Binder design against a PqqD family protein

The target is a PqqD family protein from Halioglobus sp.

Target sequence: MPEAESRDRIALSSRLRHRAVGDEGVLVHLDSGRVIVVNEVGLFIIQQLAKPISRADLVQAVVDEFEVGPQEAERDMECFLDELGGEQLLAADATDPVQ

Starting binder sequence: SDVEEDDLASNLYAALNRGYGRELEDPEEIIRIAVKMLKNNGVSKKRIKRAVKKMKKLLEREEETGKPAAAEVILLAFDIVQ

Predicted complex (target, then binder):
Amino acid sequence: MPEAESRDRIALSSRLRHRAVGDEGVLVHLDSGRVIVVNEVGLFIIQQLAKPISRADLVQAVVDEFEVGPQEAERDMECFLDELGGEQLLAADATDPVQ
Amino acid sequence: SDVEEDDLASNLYAALNRGYGRELEDPEEIIRIAVKMLKNNGVSKKRIKRAVKKMKKLLEREEETGKPAAAEVILLAFDIVQ
């Protein structure tokens, strides 16, 4: 499978607002009105998603930054990202930020 | 299949239980995190006290109207610290 640059890249939805609070992050989904608190790893992930990034690069960034097991981190993060994508917290496929 | 709002919450909860984050619904937790944000950004005790009064009123309005207020509380904190 070819690794396309923009086709495989993900980014946060423009409908999600976030700020760091100490080591944690607070996310607000504007359409649902839900508030999510993320831990240090989640905050790092959200910050990486502020611009388009491939899933593979994101997994590698998390593994490099934290003391998490590589396979466990990959599995957990891919599951997390799939849920975010299914819940429309990531940018819609039809619109990358700079297109 | 078609995903409803309840399914959205369930999917986020499942992903967040893997240790990255959690949905915040408890009014006391919502205010606590908002206050932490204000303190971390150097907001005075007097302004924080005033902000908390507004936040509590927003959450009380949710009980009366049924419209979720958690986002409004957090966005108020975002606006103050920007």
């Amino acid at each position: 499978m070819p690794e396309a640059e923009s086709r495989d890249r993900i980014a946060l939805s423009s409908r999600l607002r976030h700020r760091a609070v100490g080591d944690e992050g607070v996310l607000v989904h504007l359409d649902s009105g839900r508030v999510i608190v993320v831990n240090e790893v989640g905050l790092f992930i959200i910050q990486q998603l502020a611009k388009p990034i491939s899933r593979a690069d994101l997994v590698q960034a998390v593994v490099d930054e934290f003391e998490v097991g590589p396979q466990e981190a990959e599995r957990d993060m891919e599951c997390f990202l799939d849920e975010l994508g299914g819940e429309q917290l990531l940018a819609a496929d039809a619109t990358d930020p700079v297109q | 299949s078609d995903v409803e709002e309840d399914d959205l919450a369930s999917n986020l909860y499942a992903a967040l239980n893997r240790g990255y984050g959690r949905e915040l619904e408890d009014p006391e937790e919502i205010i606590r995190i908002a206050v932490k944000m204000l303190k971390n950004n150097g907001v005075s005790k007097k302004r924080i006290k005033r902000a908390v009064k507004k936040m509590k009123k927003l959450l009380e309005r949710e009980e009366e109207t049924g419209k979720p207020a958690a986002a409004e509380v957090i966005l108020l904190a975002f606006d103050i610290v920007q």

All structures and binding outcomes here are computed by a model, and none has been measured.

Design 1. The binder takes E5R and G19A. E5, in helix 1, has no lasting target contact, while the loop residue G19 hydrogen-bonds through its backbone to target N39. The design scores far below the parent, here the starting binder, and the model cannot place it confidently. The loop may need glycine's conformational freedom, though E5R could also contribute.

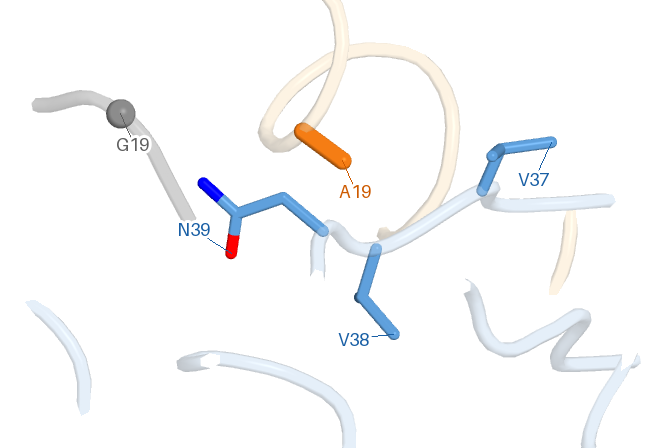
G19A, overlaid on the parent's pose near target V37, V38 and N39, with the old side chain gray, the new one orange and target residues blue. Only one of the repeated predictions is pictured each time, with dashes for its possible hydrogen bonds; the text follows the consensus of the predictions, so the two can differ.

Design 2. The substitutions are L16F, L24F and I74L. L16 rests on target F80, L24 packs against target V35 and V37 and pairs backbones with V35, and I74, in helix 4, covers target V26, V28 and V35. Predicted affinity is lower. L74 keeps its partners, but the binder shifts, F16 only grazes target C79, and F24 loses the backbone bond. Weaker strand pairing is a plausible cause.

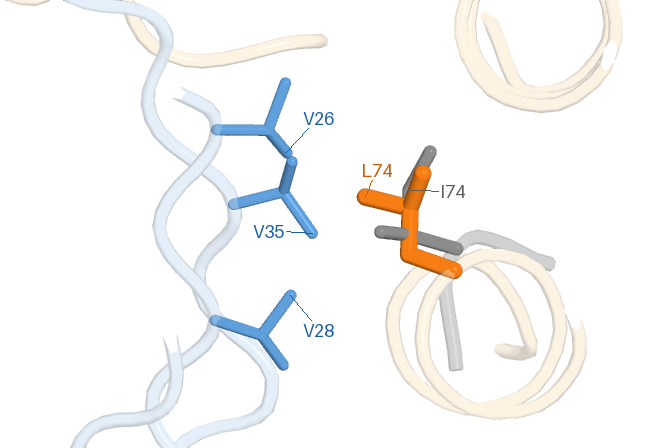
I74L beside target V26, V28 and V35.

Design 3. A9S changes a residue away from the interface, and M37P replaces a helix 2 methionine lying on target V21 and V26. By the model, binding is much less likely. P37 retains only V21, and helix 4 loses contacts with target R17, V28 and L30. Proline probably distorts helix 2 and unsettles its neighbor.

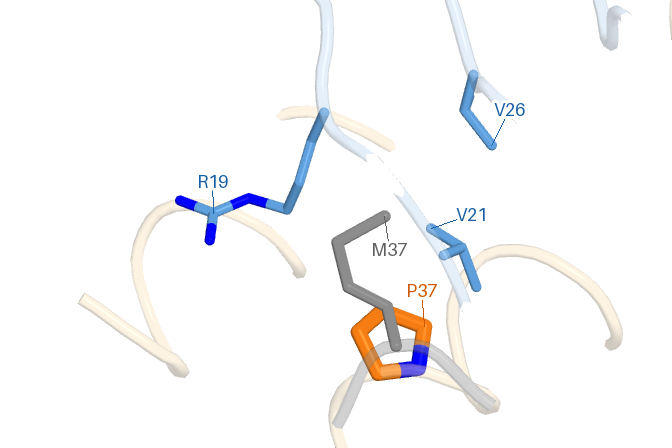
M37P with target R19, V21 and V26.

Design 4. This design combines E5D, E23A and A71L. E5 makes no steady contact, E23 forms a salt bridge with target R34, and A71 sits against target G33. It scores below the parent. A23 cannot keep the bridge, although binder E25 picks one up. L71 reaches target V28 and L30, while binder L75 and F78 lose V28, suggesting that the added bulk displaces existing packing.

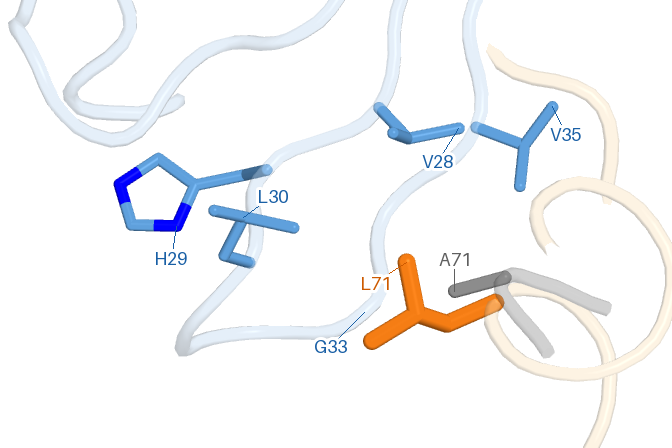
A71L among target V28, L30 and G33.

Design 5. I33L, L75Y and F78D come together. I33 brushes target V21, E24 and V26; L75 packs on target V28 and L30; F78 spans target R17, H18, R19 and V28. Predicted affinity is far lower, and no reliable pose emerges. Putting a short, charged side chain where a ring covered V28 is probably costly, but its effect is not separated from the others.

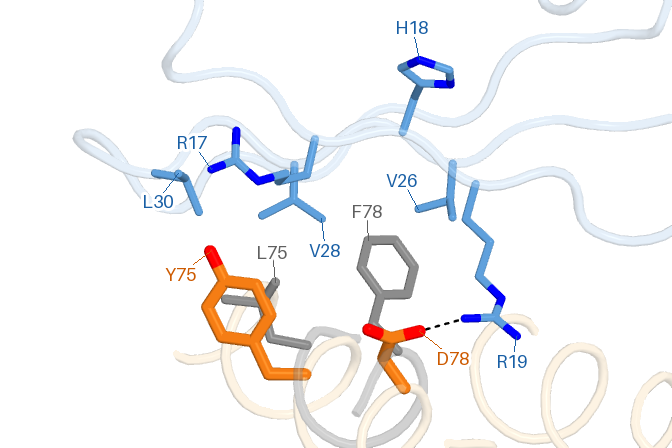
F78D and L75Y near target R17, H18, R19, V28 and L30.

Design 6. The binder receives G21Y and R22I in its strand, plus A71L. G21 lightly touches target V37 and V38, R22 pairs backbones with V37, and A71 meets target G33. The result scores well below the parent. Y21 finds target I36 and I22 keeps the pairing, but L71 again reaches target V28 as binder L75 loses it. Crowding there may be responsible.

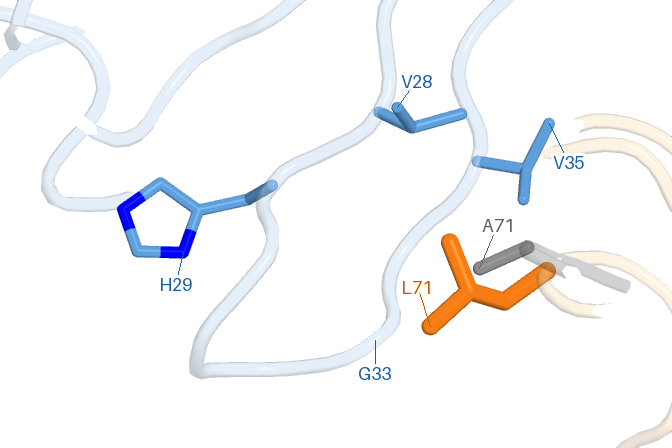
A71L next to target V28, G33 and V35.

Design 7. E5I, L24W and I74V alter a noncontacting position and the two residues flanking target V35 that changed in design 2. The model rates binding as far less likely. V74 keeps all three target valines, but W24 has no stable contact, and the backbone bonds to target V35 and V37 both disappear. Tryptophan seems too large to sit here with the strands paired.

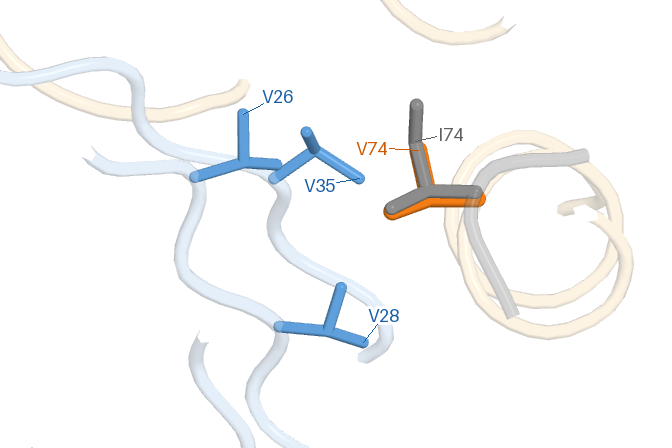
I74V against target V26, V28 and V35.

Design 8. E5Y accompanies G21F and R22I, so the interface changes fall on the glycine near target V37 and V38 and the arginine paired with V37. Predicted affinity is essentially unchanged. F21 reaches a largely hydrophobic patch including target I36, V38, F80 and L84, and I22 preserves the backbone bond. The contacts do not explain why this extra packing brings no gain.

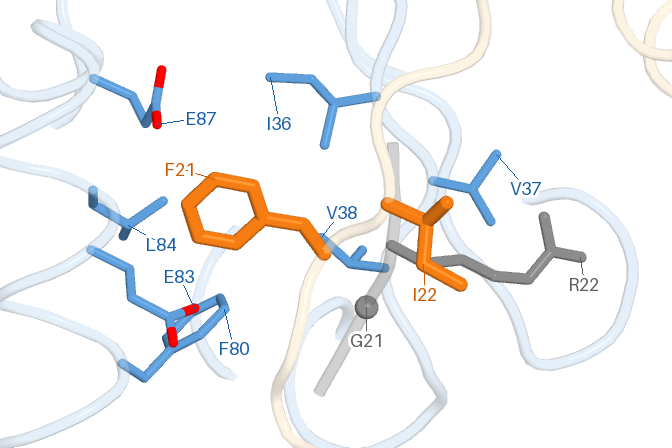
G21F and R22I with target I36, V37, V38, F80 and L84.

Design 9. Tryptophan enters through E5W, Y20W and K36W. E5 is off the interface, Y20 skims target V37, V38 and N39, and K36 packs on target V21. The design scores below the parent. W20 bonds to the target N39 backbone and packs widely, including on V41, I45 and M77, yet the shifted binder loses contacts from A70 to target V35 and from V81 to target R19. Gains at one end may come at the expense of helix 4.

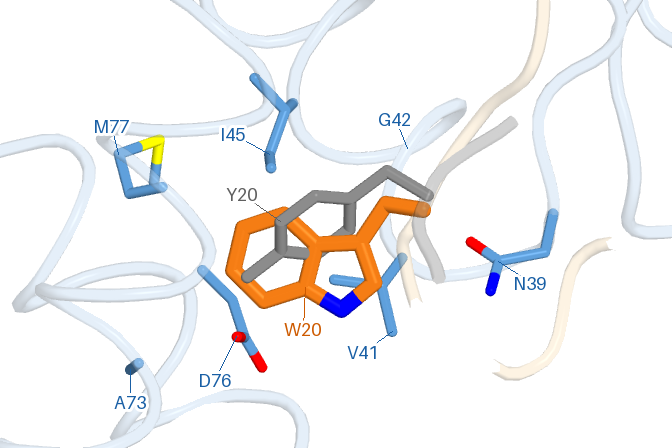
Y20W among target N39, V41, I45, D76 and M77.

Design 10. D2R changes a terminal residue with no steady contact, and R18L replaces a loop arginine lying against target D76. The design scores about level with the parent. L18 adds target V41, I45 and M77, a suitable setting for leucine, while binder I74 loses target V26. The two effects may cancel.

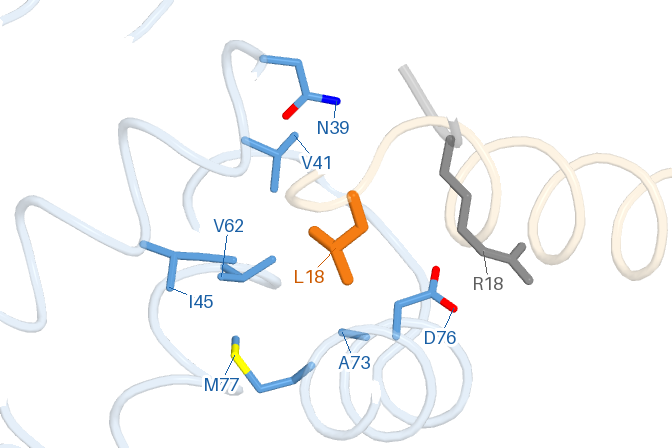
R18L near target V41, I45, D76 and M77, with the parent overlaid on the new pose.

Design 11. The substitutions are Y20E, A71V and L75I. Y20 lies lightly by target V37 to N39, A71 on target G33, and L75 on target V28 and L30. Predicted affinity is much lower. E20 hardly engages, V71 reaches V28, and I75 trades V28 for target R17. Binder A70 and I74 also lose packing, so the β-branched replacements may seat helix 4 poorly.

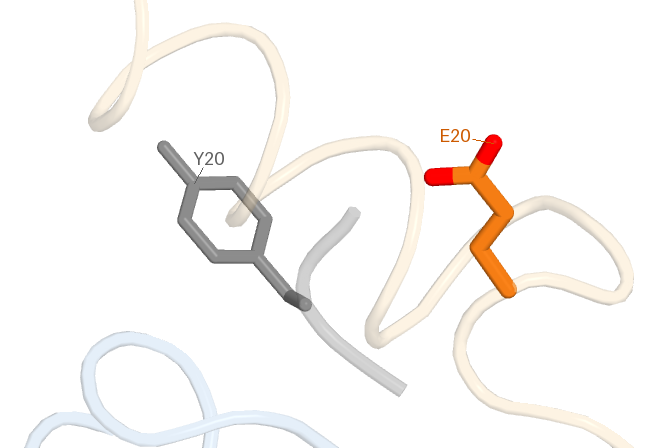
Y20E, with the parent overlaid on the new pose and no target residue near enough to draw.

Design 12. D2R and R18L return, joined by M37L at the methionine covering target V21 and V26. This design scores above the parent and replaces it, carrying all three forward. L18 packs as in design 10, and L37 contacts target R19 and V21. Since only M37L distinguishes the two designs, it accounts for the gain in this background. Leucine may fit against V21 more snugly while supporting the helix.

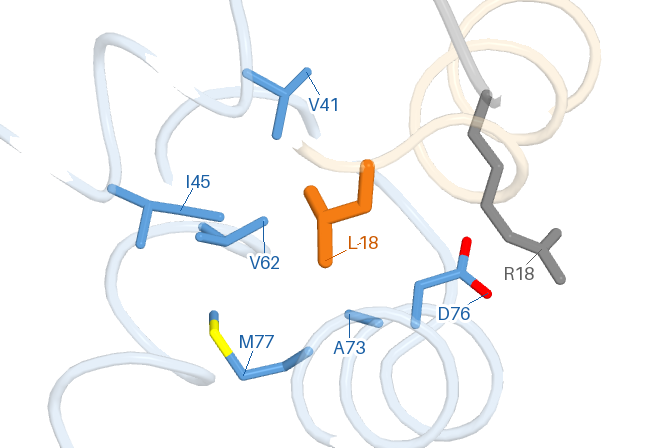
R18L by target V41, I45, D76 and M77, with the earlier binder overlaid on the new pose.

Design 13. L16F and L37I are made on the new parent, where L16 grazes target D76 and L37 packs on target R19 and V21. Binding is less likely, by the model. F16 presses on D76, a poor partner for a nonpolar ring, and I37 keeps only V21. Either could explain the drop.

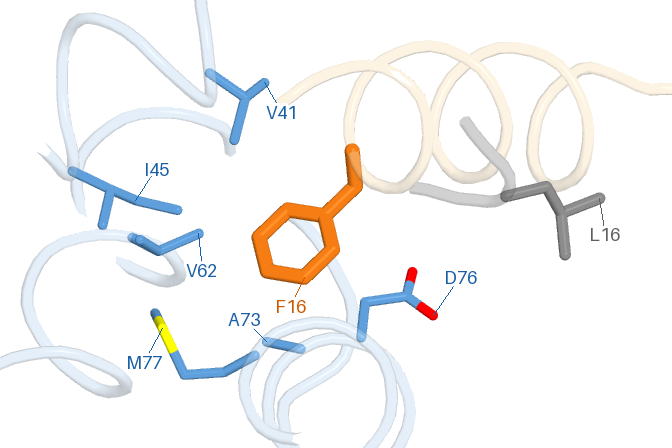
L16F near target V41, I45, D76 and M77, with the parent overlaid on the new pose.

Design 14. Y13F alters a helix 1 residue without lasting target contact, and G21M replaces the glycine that skims target I36, V37 and V38. Predicted affinity is higher, and both substitutions pass into the new parent. M21 packs on target I36, F80, E83 and L84, while binder L18 and Y20 gain backbone hydrogen bonds with target N39. Flexible methionine may fill this patch and settle the loop better than the rings in designs 6 and 8, although Y13F could share the credit.

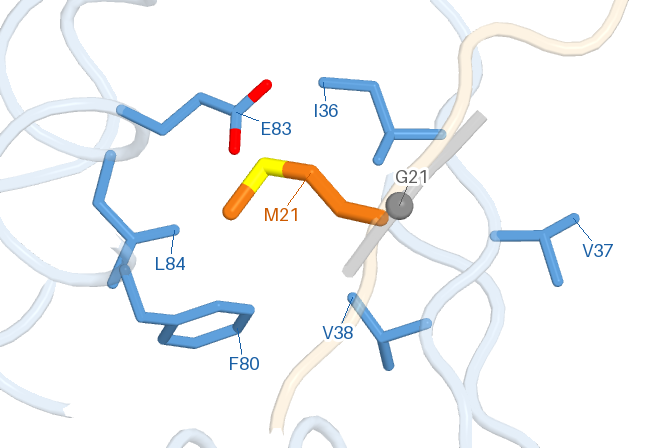
G21M against target I36, F80, E83 and L84.

Design 15. N40D, L75Y and V81A affect a light contact with target V21 and G22, packing on target R17, V28 and L30, and packing on target R19, respectively. The design falls far below the parent in score. D40 hydrogen-bonds to the G22 backbone, but Y75 loses R17 and A81 scarcely reaches R19. Poorer packing by helix 4 probably outweighs the new bond.

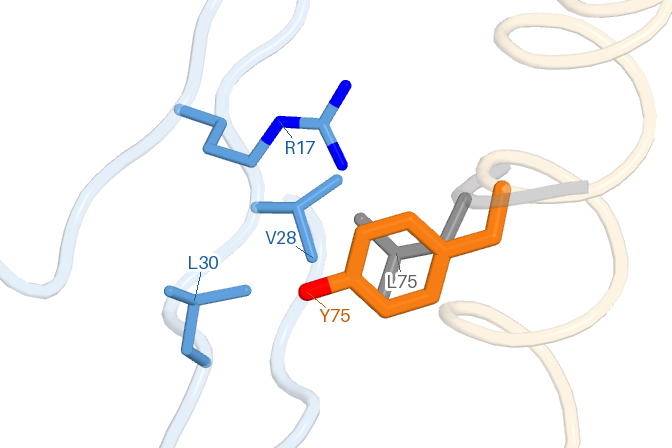
L75Y with target R17, V28 and L30.

Design 16. N17Y replaces a loop residue just touching target D76, and L75F replaces the leucine on target R17, V28 and L30. Predicted affinity is far lower, with no dependable pose. Every design changing L75 fares badly, which suggests a site shaped for leucine, though none changes it alone.

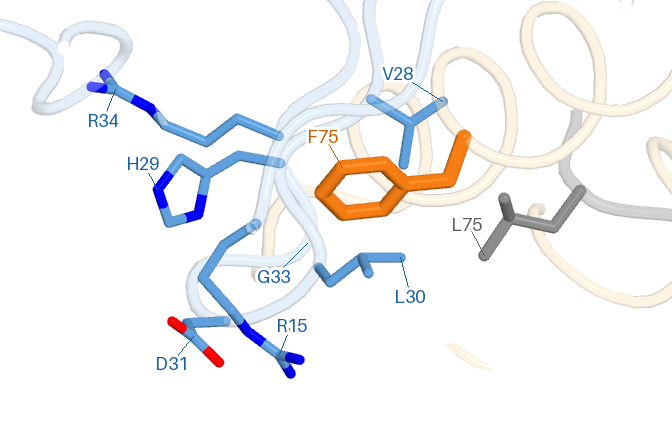
L75F, overlaid on the parent's pose near target V28, H29 and L30.

The best design is design 14, which carries D2R, Y13F, R18L, G21M and M37L. It scores far above the starting binder, and its interface is predicted with confidence.

Final binder sequence: SRVEEDDLASNLFAALNLGYMRELEDPEEIIRIAVKLLKNNGVSKKRIKRAVKKMKKLLEREEETGKPAAAEVILLAFDIVQ

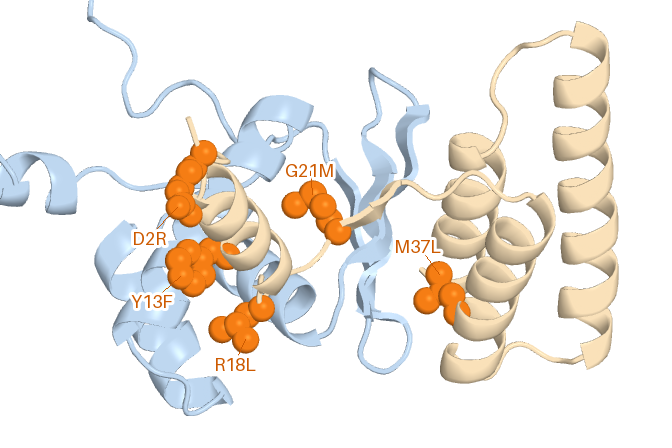
The final complex, with the target pale blue, the binder pale orange and side chains that differ from the start as orange spheres.

The predictions favor a binder that pairs with the target's strand and covers the nonpolar surface on either side. Binder R22 and L24 supply backbone bonds to target V37 and V35, with E23 bridging to target R34. The preceding loop, L18, G19 and Y20, makes backbone bonds to target N39 and D76. A flexible hydrophobic side chain at binder position 21 suits the patch of target I36, F80 and L84, and leucine at position 37 suits target V21.

On helix 4, the model favors keeping a small A71 against target G33, I74 over target V26, V28 and V35, L75 on target V28 and L30, aromatic F78 across target R17 to R19, and V81 on R19. It appears to disfavor larger residues at binder position 71, rings at 16, 24 and 75, proline at 37, a charge at 78 and loss of G19, though each was tested only alongside other substitutions. Added contacts are not enough to raise predicted affinity, particularly when they disturb the strand pairing or helix 4.